Mutating an antibody Fv against a cyanobacterial NUDIX protein

The target was a NUDIX domain-containing protein from Cyanobacteriota.

Target sequence: MNYPVSERVGAFIIRKNVKSLYELLLFEHPDCEESPIQIPGGGIESGESIEAALNREIHEESGLTNLKIIRKLGIADICWLDTKITNRRHCFLLEASFITRDRWEHIVHGDGIDAGFRFSYFWHRPAIDFTLPDEFRVFMTPHHIPELYNSVS

Starting Fv, with VH and VL each numbered sequentially: VH: EVQLVQSGAEVKKPGESLKISCKGSGYTFKAYGIGWVRQMPGKGLEWMGDILLADSKATYSEKFKVQVTISADKSISTAYLQWSSLKASDTAMYYCARIITYLPYYYTTWMDYWGQGTLVTVSS VL: DIVMTQTPLSLSVTPGQPASISCRSSQSLVDPLGNNRLHWYLQKPGQSPQLLIYKGSKRFSGVPDRFSGSGSGTDFTLKISRVEAEDVGVYYCSQTVEFPYTFGQGTKVEIK

Predicted complex (target, then binder):
């Protein structure tokens, strides 16, 4: 039996740091113990284009605007046996090198289920010792995002 | 400190209604769920259902789905378990527990802090 | 429904000696994140259950390091390296990978 599909977006936001090395924007949820480290994203609303949903979710969850989409990375599906919903996530790579802030907290805006939650943002270079959920980890490769794995001498 | 405080013991007759409560404190109530667990006299633990506080959506074990209602009032950080018509077989200890979960994914779900329990006795 | 089977159902232990409790599930408890959705609880006499171990092997805050959890998939073990008087009670394993969430039958631990 096929489970219902929840259409969603995911934002892989990168910047060059002061050493001209790329870093990925990540967040944690300090008020929710054991929350995984995540990227901005969320559901696509009825009648909303994928690009509109992407920009809206980035703004609501991080406060960031005016990010340039570099490319689509792909689609990741995860099915959860307890909820019996397939989450289908359209993932994009975006540029934010104009952002110099290293850390900040943001109160999520909008009327979604996460509205009012506090997200704590930080930048990270890929390392073998941090874990993202599988639907995001699939794109954390030199093939999908060479920018994060290239050295600049 | 995280605390879950349940309403006091109840003695009821078959056919009566009942609503018991579970008040959470010391944490961001909306960021978690509340689960309900039944323990019949001398028996083990049974998951009855839970409620996610962010959207107030309840999920039930099929065994209990038509027998109880799970609800919450976020303004007072309180979850409820409710019967419209009690049976003698409802005599049990009822626990609430805080559930770690992240909507909509349910990545991690376990019960970390538990209430003290509410004993419900249903007899004629 | 996922059936959780504990062995033994009762255990009598000399103080200071180790104890081991087995929990077997009818299906794999590995979730899409690779976590074992298997948890251990202790219910001391007259008390509410308390969390000991979550996700197969992680100790909850305040739980002594004499408690350890191991295993994966369908076979899990709780070990107490040196049983103390305060460890008496009923131990339950629980799964949270699929609704309805289920518990094992319980293992009663007593001191000889």
């Amino acid at each position: 039996m096929n489970y219902p599909v929840s259409e969603r977006v995911g934002a892989f936001i990168i910047r060059k740091n002061v050493k001209s090395l790329y870093e990925l924007l990540l967040f944690e949820h300090p008020d929710c113990e054991e929350s995984p480290i995540q990227i901005p994203g969320g559901g696509i609303e009825s009648g909303e284009s994928i690009e509109a949903a992407l920009n809206r979710e980035i703004h609501e969850e991080s406060g960031l605007t005016n990010l340039k989409i570099i490319r689509k990375l792909g689609i990741a599906d995860i099915c959860w046996l307890d909820t019996k919903i397939t989450n289908r996530r359209h993932c994009f790579l975006l540029e934010a090198s104009f952002i110099t802030r290293d850390r900040w907290e943001h109160i999520v805006h909008g009327d979604g289920i996460d509205a009012g939650f506090r997200f704590s943002y930080f930048w990270h270079r890929p390392a073998i010792d941090f874990t993202l959920p599988d639907e995001f980890r699939v794109f954390m490769t030199p093939h999908h995002i060479p920018e994060l794995y290239n050295s600049v001498s | 400190e995280v605390q879950l405080v349940q309403s006091g013991a109840e003695v009821k007759k078959p056919g009566e209604s009942l609503k018991i409560s579970c008040k959470g404190s010391g944490y961001t109530f909306k960021a978690y769920g509340i689960g309900w667990v039944r323990q019949m006299p001398g028996k083990g633990l049974e998951w009855m259902g839970d409620i996610l506080l962010a959207d107030s959506k309840a999920t039930y074990s099929e065994k209990f789905k038509v027998q109880v209602t799970i609800s919450a009032d976020k303004s007072i950080s309180t979850a409820y378990l409710q019967w419209s018509s009690l049976k003698a077989s409802d005599t049990a200890m009822y626990y609430c527990a805080r559930i770690i979960t992240y909507l909509p994914y349910y990545y991690t779900t376990w019960m970390d802090y538990w209430g003290q329990g509410t004993l419900v006795t249903v007899s004629s | 429904d996922i059936v959780m089977t504990q062995t033994p159902l009762s255990l009598s232990v000399t103080p200071g000696q180790p104890a081991s409790i087995s929990c077997r599930s009818s299906q794999s408890l590995v979730d899409p994140l690779g976590n074992n959705r298997l948890h251990w609880y202790l219910q001391k006499p007259g008390q509410s259950p308390q969390l000991l171990i979550y996700k197969g092997s992680k100790r909850f805050s305040g739980v002594p390091d004499r408690f350890s959890g191991s295993g994966s998939g369908t076979d899990f073990t709780l070990k107490i390296s040196r049983v103390e008087a305060e460890d008496v009670g009923v131990y339950y394993c629980s799964q949270t990978v699929e609704f309805p969430y289920t518990f094992g039958q319980g293992t009663k631990v007593e001191i000889k």

No experiment stands behind these structures or binding outcomes; all are computed predictions.

Mutant 1. VH D112→N replaced a CDR-H3 aspartate that sat close to the like charge of target E33. The predicted verdict was beneficial, and this mutant became the baseline. The asparagine formed a hydrogen bond with E33. An amide is about the size of a carboxylate but carries no charge, so it probably relieved repulsion from this acidic loop.

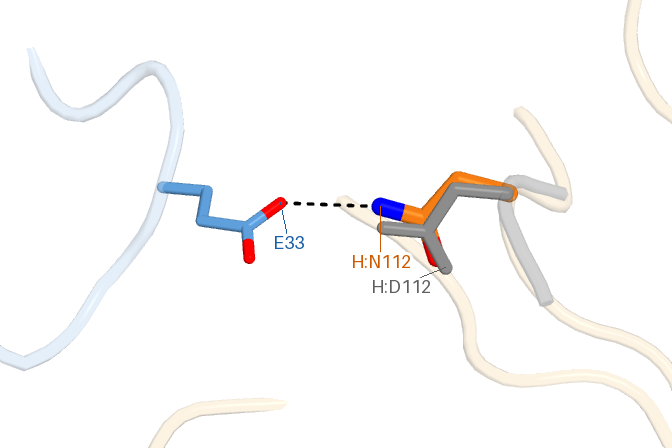
VH D112→N beside target E33, with the old side chain in gray, the new one in orange and the target in blue. Throughout, dashed lines are the polar contacts of just the one model drawn; a bond that most other predictions lack is treated as absent in the text.

Mutant 2. VH A54→E altered a CDR-H2 alanine that rested against target I113. With this mutation, predicted binding went down sharply, and the baseline was kept. The glutamate still touched I113, but the Fv shifted, VH K30 lost its hold on target A115 and F117, and VH Y32 lost a hydrogen bond to the backbone of target D31. A longer, charged side chain was probably hard to accommodate against this hydrophobic spot.

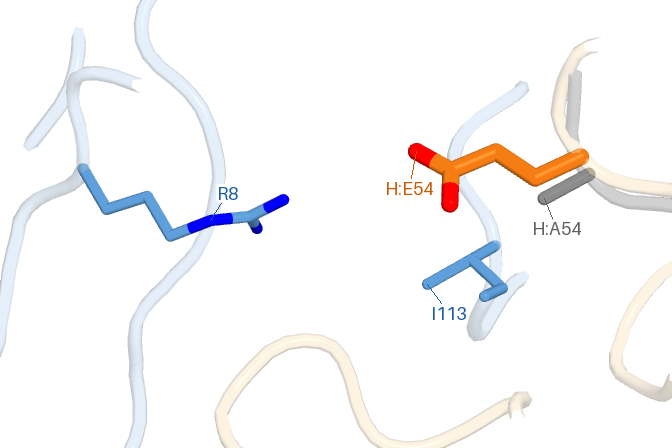
VH A54→E near target R8 and I113, with the old binder laid onto the new pose.

Mutant 3. VH D55→N changed the next CDR-H2 residue, which also leaned on target I113. Afterward, the computed affinity was about the same, and the mutation was not carried forward. Asparagine preserved the contact, suggesting that the charge mattered little here. Unlike VH D112, this aspartate had no evident repulsion to relieve.

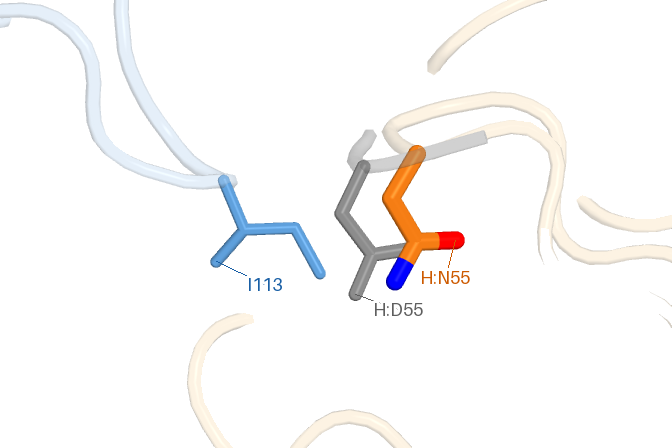
VH D55→N beside target I113.

Mutant 4. Three mutations came together in VH Y32→W + VH Y102→F + VL V97→L. In CDR-H1, Y32 had touched target C32 and E33 and hydrogen-bonded to the backbone of target D31 and E33. In CDR-H3, Y102 had lain against target S35 and P36, while V97 in CDR-L3 shared a backbone hydrogen bond with target D82. The modelled outcome was a decline, so the baseline stood. F102 and L97 kept the old contacts and added target C32 and L81, respectively. W32 reached target F117 but lost both hydrogen bonds, the Fv moved, and the salt bridge from VH R98 to target E33 broke. Losing the Y32 hydroxyl was a plausible cause, though it was not tested alone.

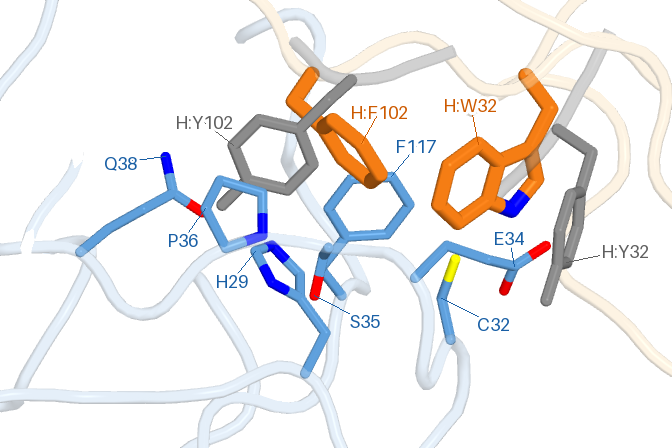
VH Y32→W + VH Y102→F among target H29, C32, E34, S35, P36, Q38 and F117.

Mutant 5. VH T28→V exchanged a CDR-H1 threonine lying against target D31. Placed in the baseline, it left predicted binding about where it was and was not retained. Valine, which has nearly the same shape, made the same contact, so the hydroxyl appeared dispensable.

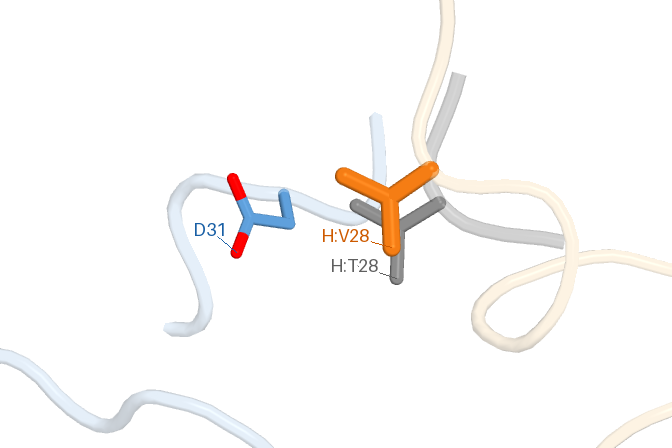
VH T28→V beside target D31.

Mutant 6. VH A31→P + VL E98→D + VL F99→K involved a CDR-H1 alanine touching target F117 and two CDR-L3 residues touching target L81 and D82, respectively. Adding these mutations was predicted to make binding tighter, and all three entered the baseline. P31 nestled against target H29, C32 and F117. D98 kept L81 and gained a salt bridge with target K84, while K99 stayed against D82. Proline may have filled space while stiffening its loop, and the charge pair may have helped, but their contributions could not be separated.

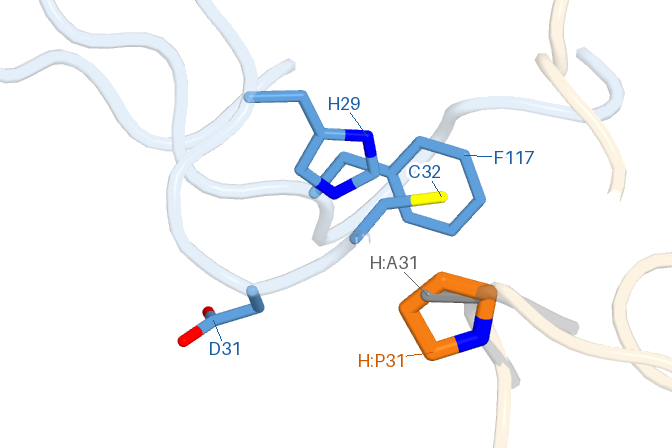
VH A31→P among target H29, D31, C32 and F117.

Mutant 7. In VH P31→A + VH N112→D + VL D98→E, the proline had touched target H29, C32 and F117, the asparagine had by now only grazed target E33, and the aspartate had engaged target L81 and K84. The computed verdict was detrimental, and the baseline remained. A31 touched only F117, and D112 again put a negative charge near E33. E98 kept both contacts, including the salt bridge, which made the two VH mutations the likelier causes.

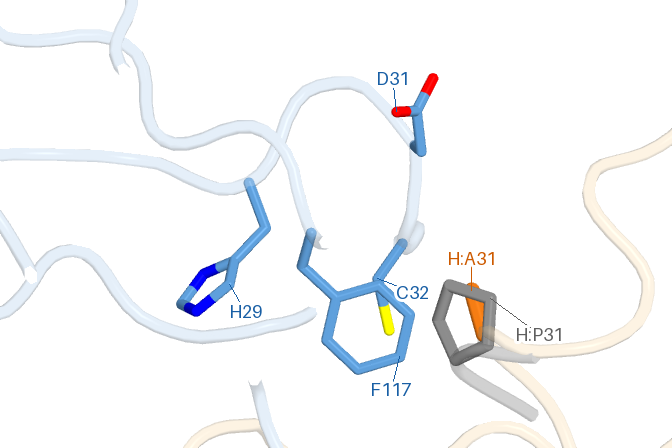
VH P31→A among target H29, D31, C32 and F117.

Mutant 8. VH D55→N + VH I100→V + VL K99→F changed an aspartate brushing target I113, a CDR-H3 isoleucine against target E33 and E34, and a lysine against target D82. With these mutations, predicted binding stayed roughly put, and so did the baseline. N55 touched I113, F99 kept D82, and the shorter V100 reached only E34. VH Y32 and R98 also moved their polar contacts to E34, perhaps offsetting those they gave up.

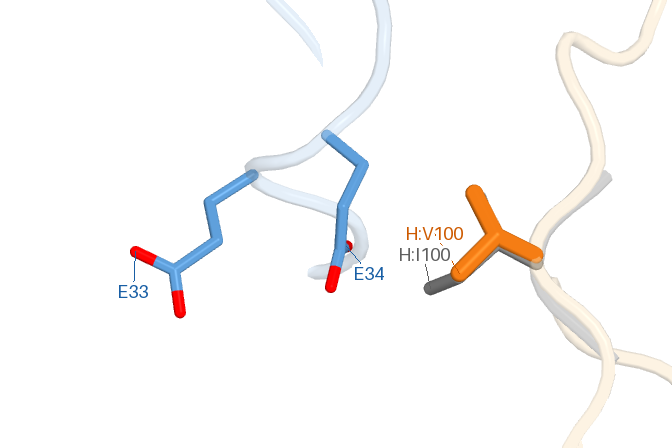
VH I100→V beside target E33 and E34.

Mutant 9. VH T28→V was tried again, now in the baseline containing VH P31, where the threonine still touched target D31. The expected affinity was essentially the same, and threonine stayed. Valine again preserved the contact, consistent with shape mattering more than polarity here.

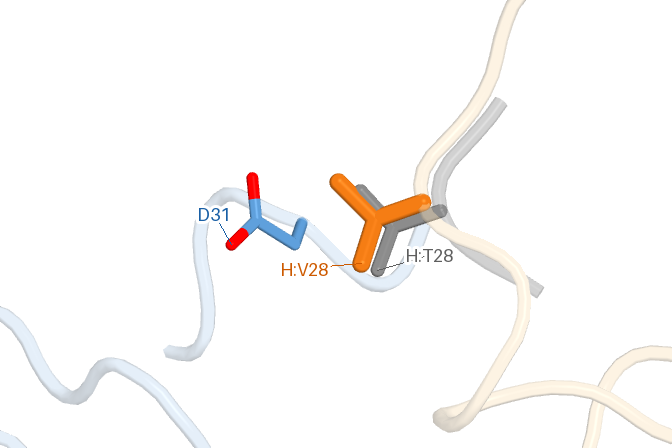
VH T28→V next to target D31.

Mutant 10. VH T101→V changed a CDR-H3 residue in only glancing contact with target C32. The predicted outcome was no appreciable change, and the mutation was set aside. Valine was equally peripheral, so it probably had little to gain or lose.

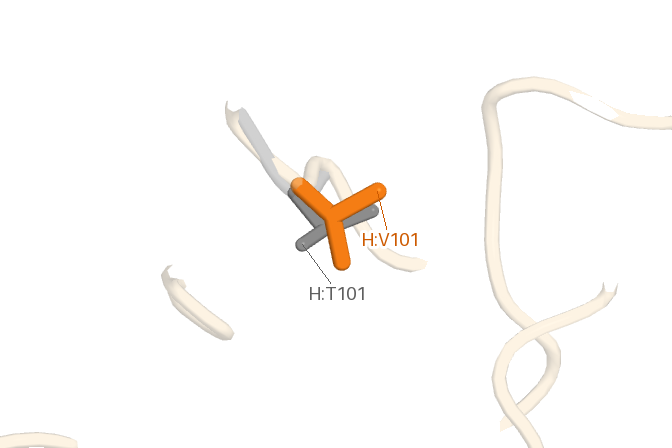
VH T101→V, with no target residue close enough to be drawn.

Mutant 11. VH Y107→L + VL L33→K + VL V97→R spanned three loops. Y107 in CDR-H3 had no consistent target partner, L33 in CDR-L1 lay against target W80 and D134, and V97 skimmed target L81 and D82. Together, the mutations left modelled binding about where it was, and none was kept. L107 reached W80 and D82, K33 touched target W80 and P133, and R97 touched L81 and formed a salt bridge with D82. However, VH Y102 stopped packing against target E34, and VH Y105 left target Q38 and F136. Gains and losses may have cancelled.

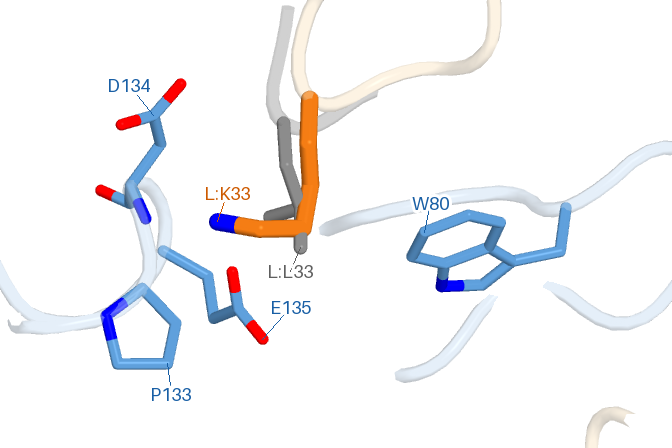
VL L33→K near target W80, P133, D134 and E135.

Mutant 12. VH P31→T + VH Y113→E + VL L33→Y replaced the proline against target H29, C32 and F117, a CDR-H3 tyrosine grazing target E33, and the leucine against target W80 and D134. The combination was expected to make binding weaker and was dropped. T31 kept only F117, and neighbouring VH K30 lost target A115 and F117. E113 found no lasting partner. Y33 added target P133, while VL D31 lost W80. Poorer CDR-H1 packing or extra negative charge near the acidic loop could have been responsible.

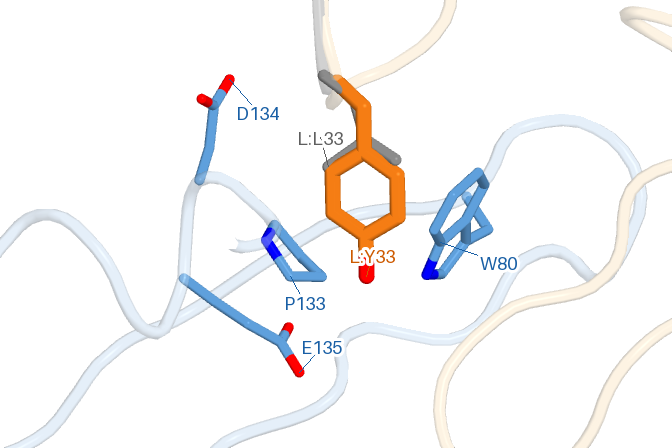
VL L33→Y near target W80, P133, D134 and E135.

Mutant 13. VH P31→Y changed only the proline that met target H29, C32 and F117. Afterward, the predicted affinity was lower, and proline was retained. Tyrosine touched target H29, D31 and F117 but not C32. Its VH neighbours also lost contacts: T28 with target D31, K30 with the backbone of target A115, and Y32 with target C32. The bulky ring probably disturbed a loop that compact proline had seated well.

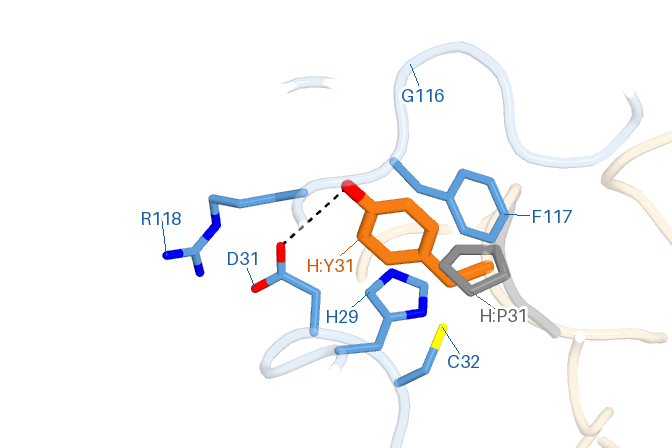
VH P31→Y among target H29, D31, C32, G116, F117 and R118.

Mutant 14. VH L103→W + VH Y105→W + VL V97→Y enlarged three side chains. In CDR-H3, L103 had rested on target I113 and F117, and Y105 on target Q38 and F136, while V97 had only brushed target L81 and D82. The modelled result was a decline, leaving the baseline in place. W103 kept its partners, both tryptophans hydrogen-bonded to Q38 (W103 through its backbone), and Y97 touched L81. W105 traded F136 for target R89, and VH Y102 lost its packing against target E34. The added bulk may have fitted poorly, but the contacts did not clearly explain the result.

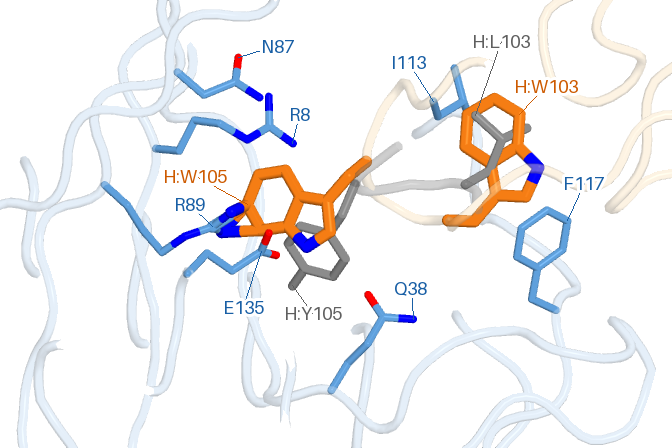
VH L103→W + VH Y105→W among target R8, Q38, N87, R89, I113, F117 and E135.

The best design overall was mutant 6, carrying VH A31→P + VH D112→N + VL E98→D + VL F99→K. Its predicted binding was far better than that of the starting Fv, and its interface was modelled with moderate confidence.

Final Fv: VH: EVQLVQSGAEVKKPGESLKISCKGSGYTFKPYGIGWVRQMPGKGLEWMGDILLADSKATYSEKFKVQVTISADKSISTAYLQWSSLKASDTAMYYCARIITYLPYYYTTWMNYWGQGTLVTVSS VL: DIVMTQTPLSLSVTPGQPASISCRSSQSLVDPLGNNRLHWYLQKPGQSPQLLIYKGSKRFSGVPDRFSGSGSGTDFTLKISRVEAEDVGVYYCSQTVDKPYTFGQGTKVEIK

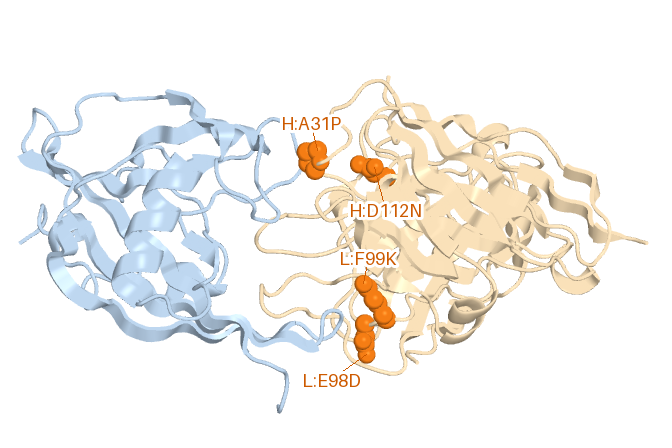
The final complex, with the target in pale blue, the binder in pale orange and the side chains that differ from the start as orange spheres.

The predictions favored a binder that gripped the target's acidic loop, D31 to E34, without crowding it with negative charge. That meant neutral asparagine at VH 112, alongside hydrogen-bonding tyrosines at VH 32, VH 102 and VL 54, arginine at VH 98, and packing from VH I100 and W110. At VH 31 they favored proline, the only residue tried there that met target H29, C32 and F117 together.

Against target I113, the favored design kept a small alanine at VH 54 and a leucine at VH 103. VL residues 31 to 33 covered target W80, VL Y101 hydrogen-bonded to target D82, and an acidic side chain at VL 98 paired with target K84. VH 28, 55 and 101 tolerated conservative mutations without predicted gain. The predictions argued against acidic residues at VH 54 and 112, a bulky ring at VH 31 and, less certainly because they came with other mutations, tryptophans at VH 32, 103 and 105.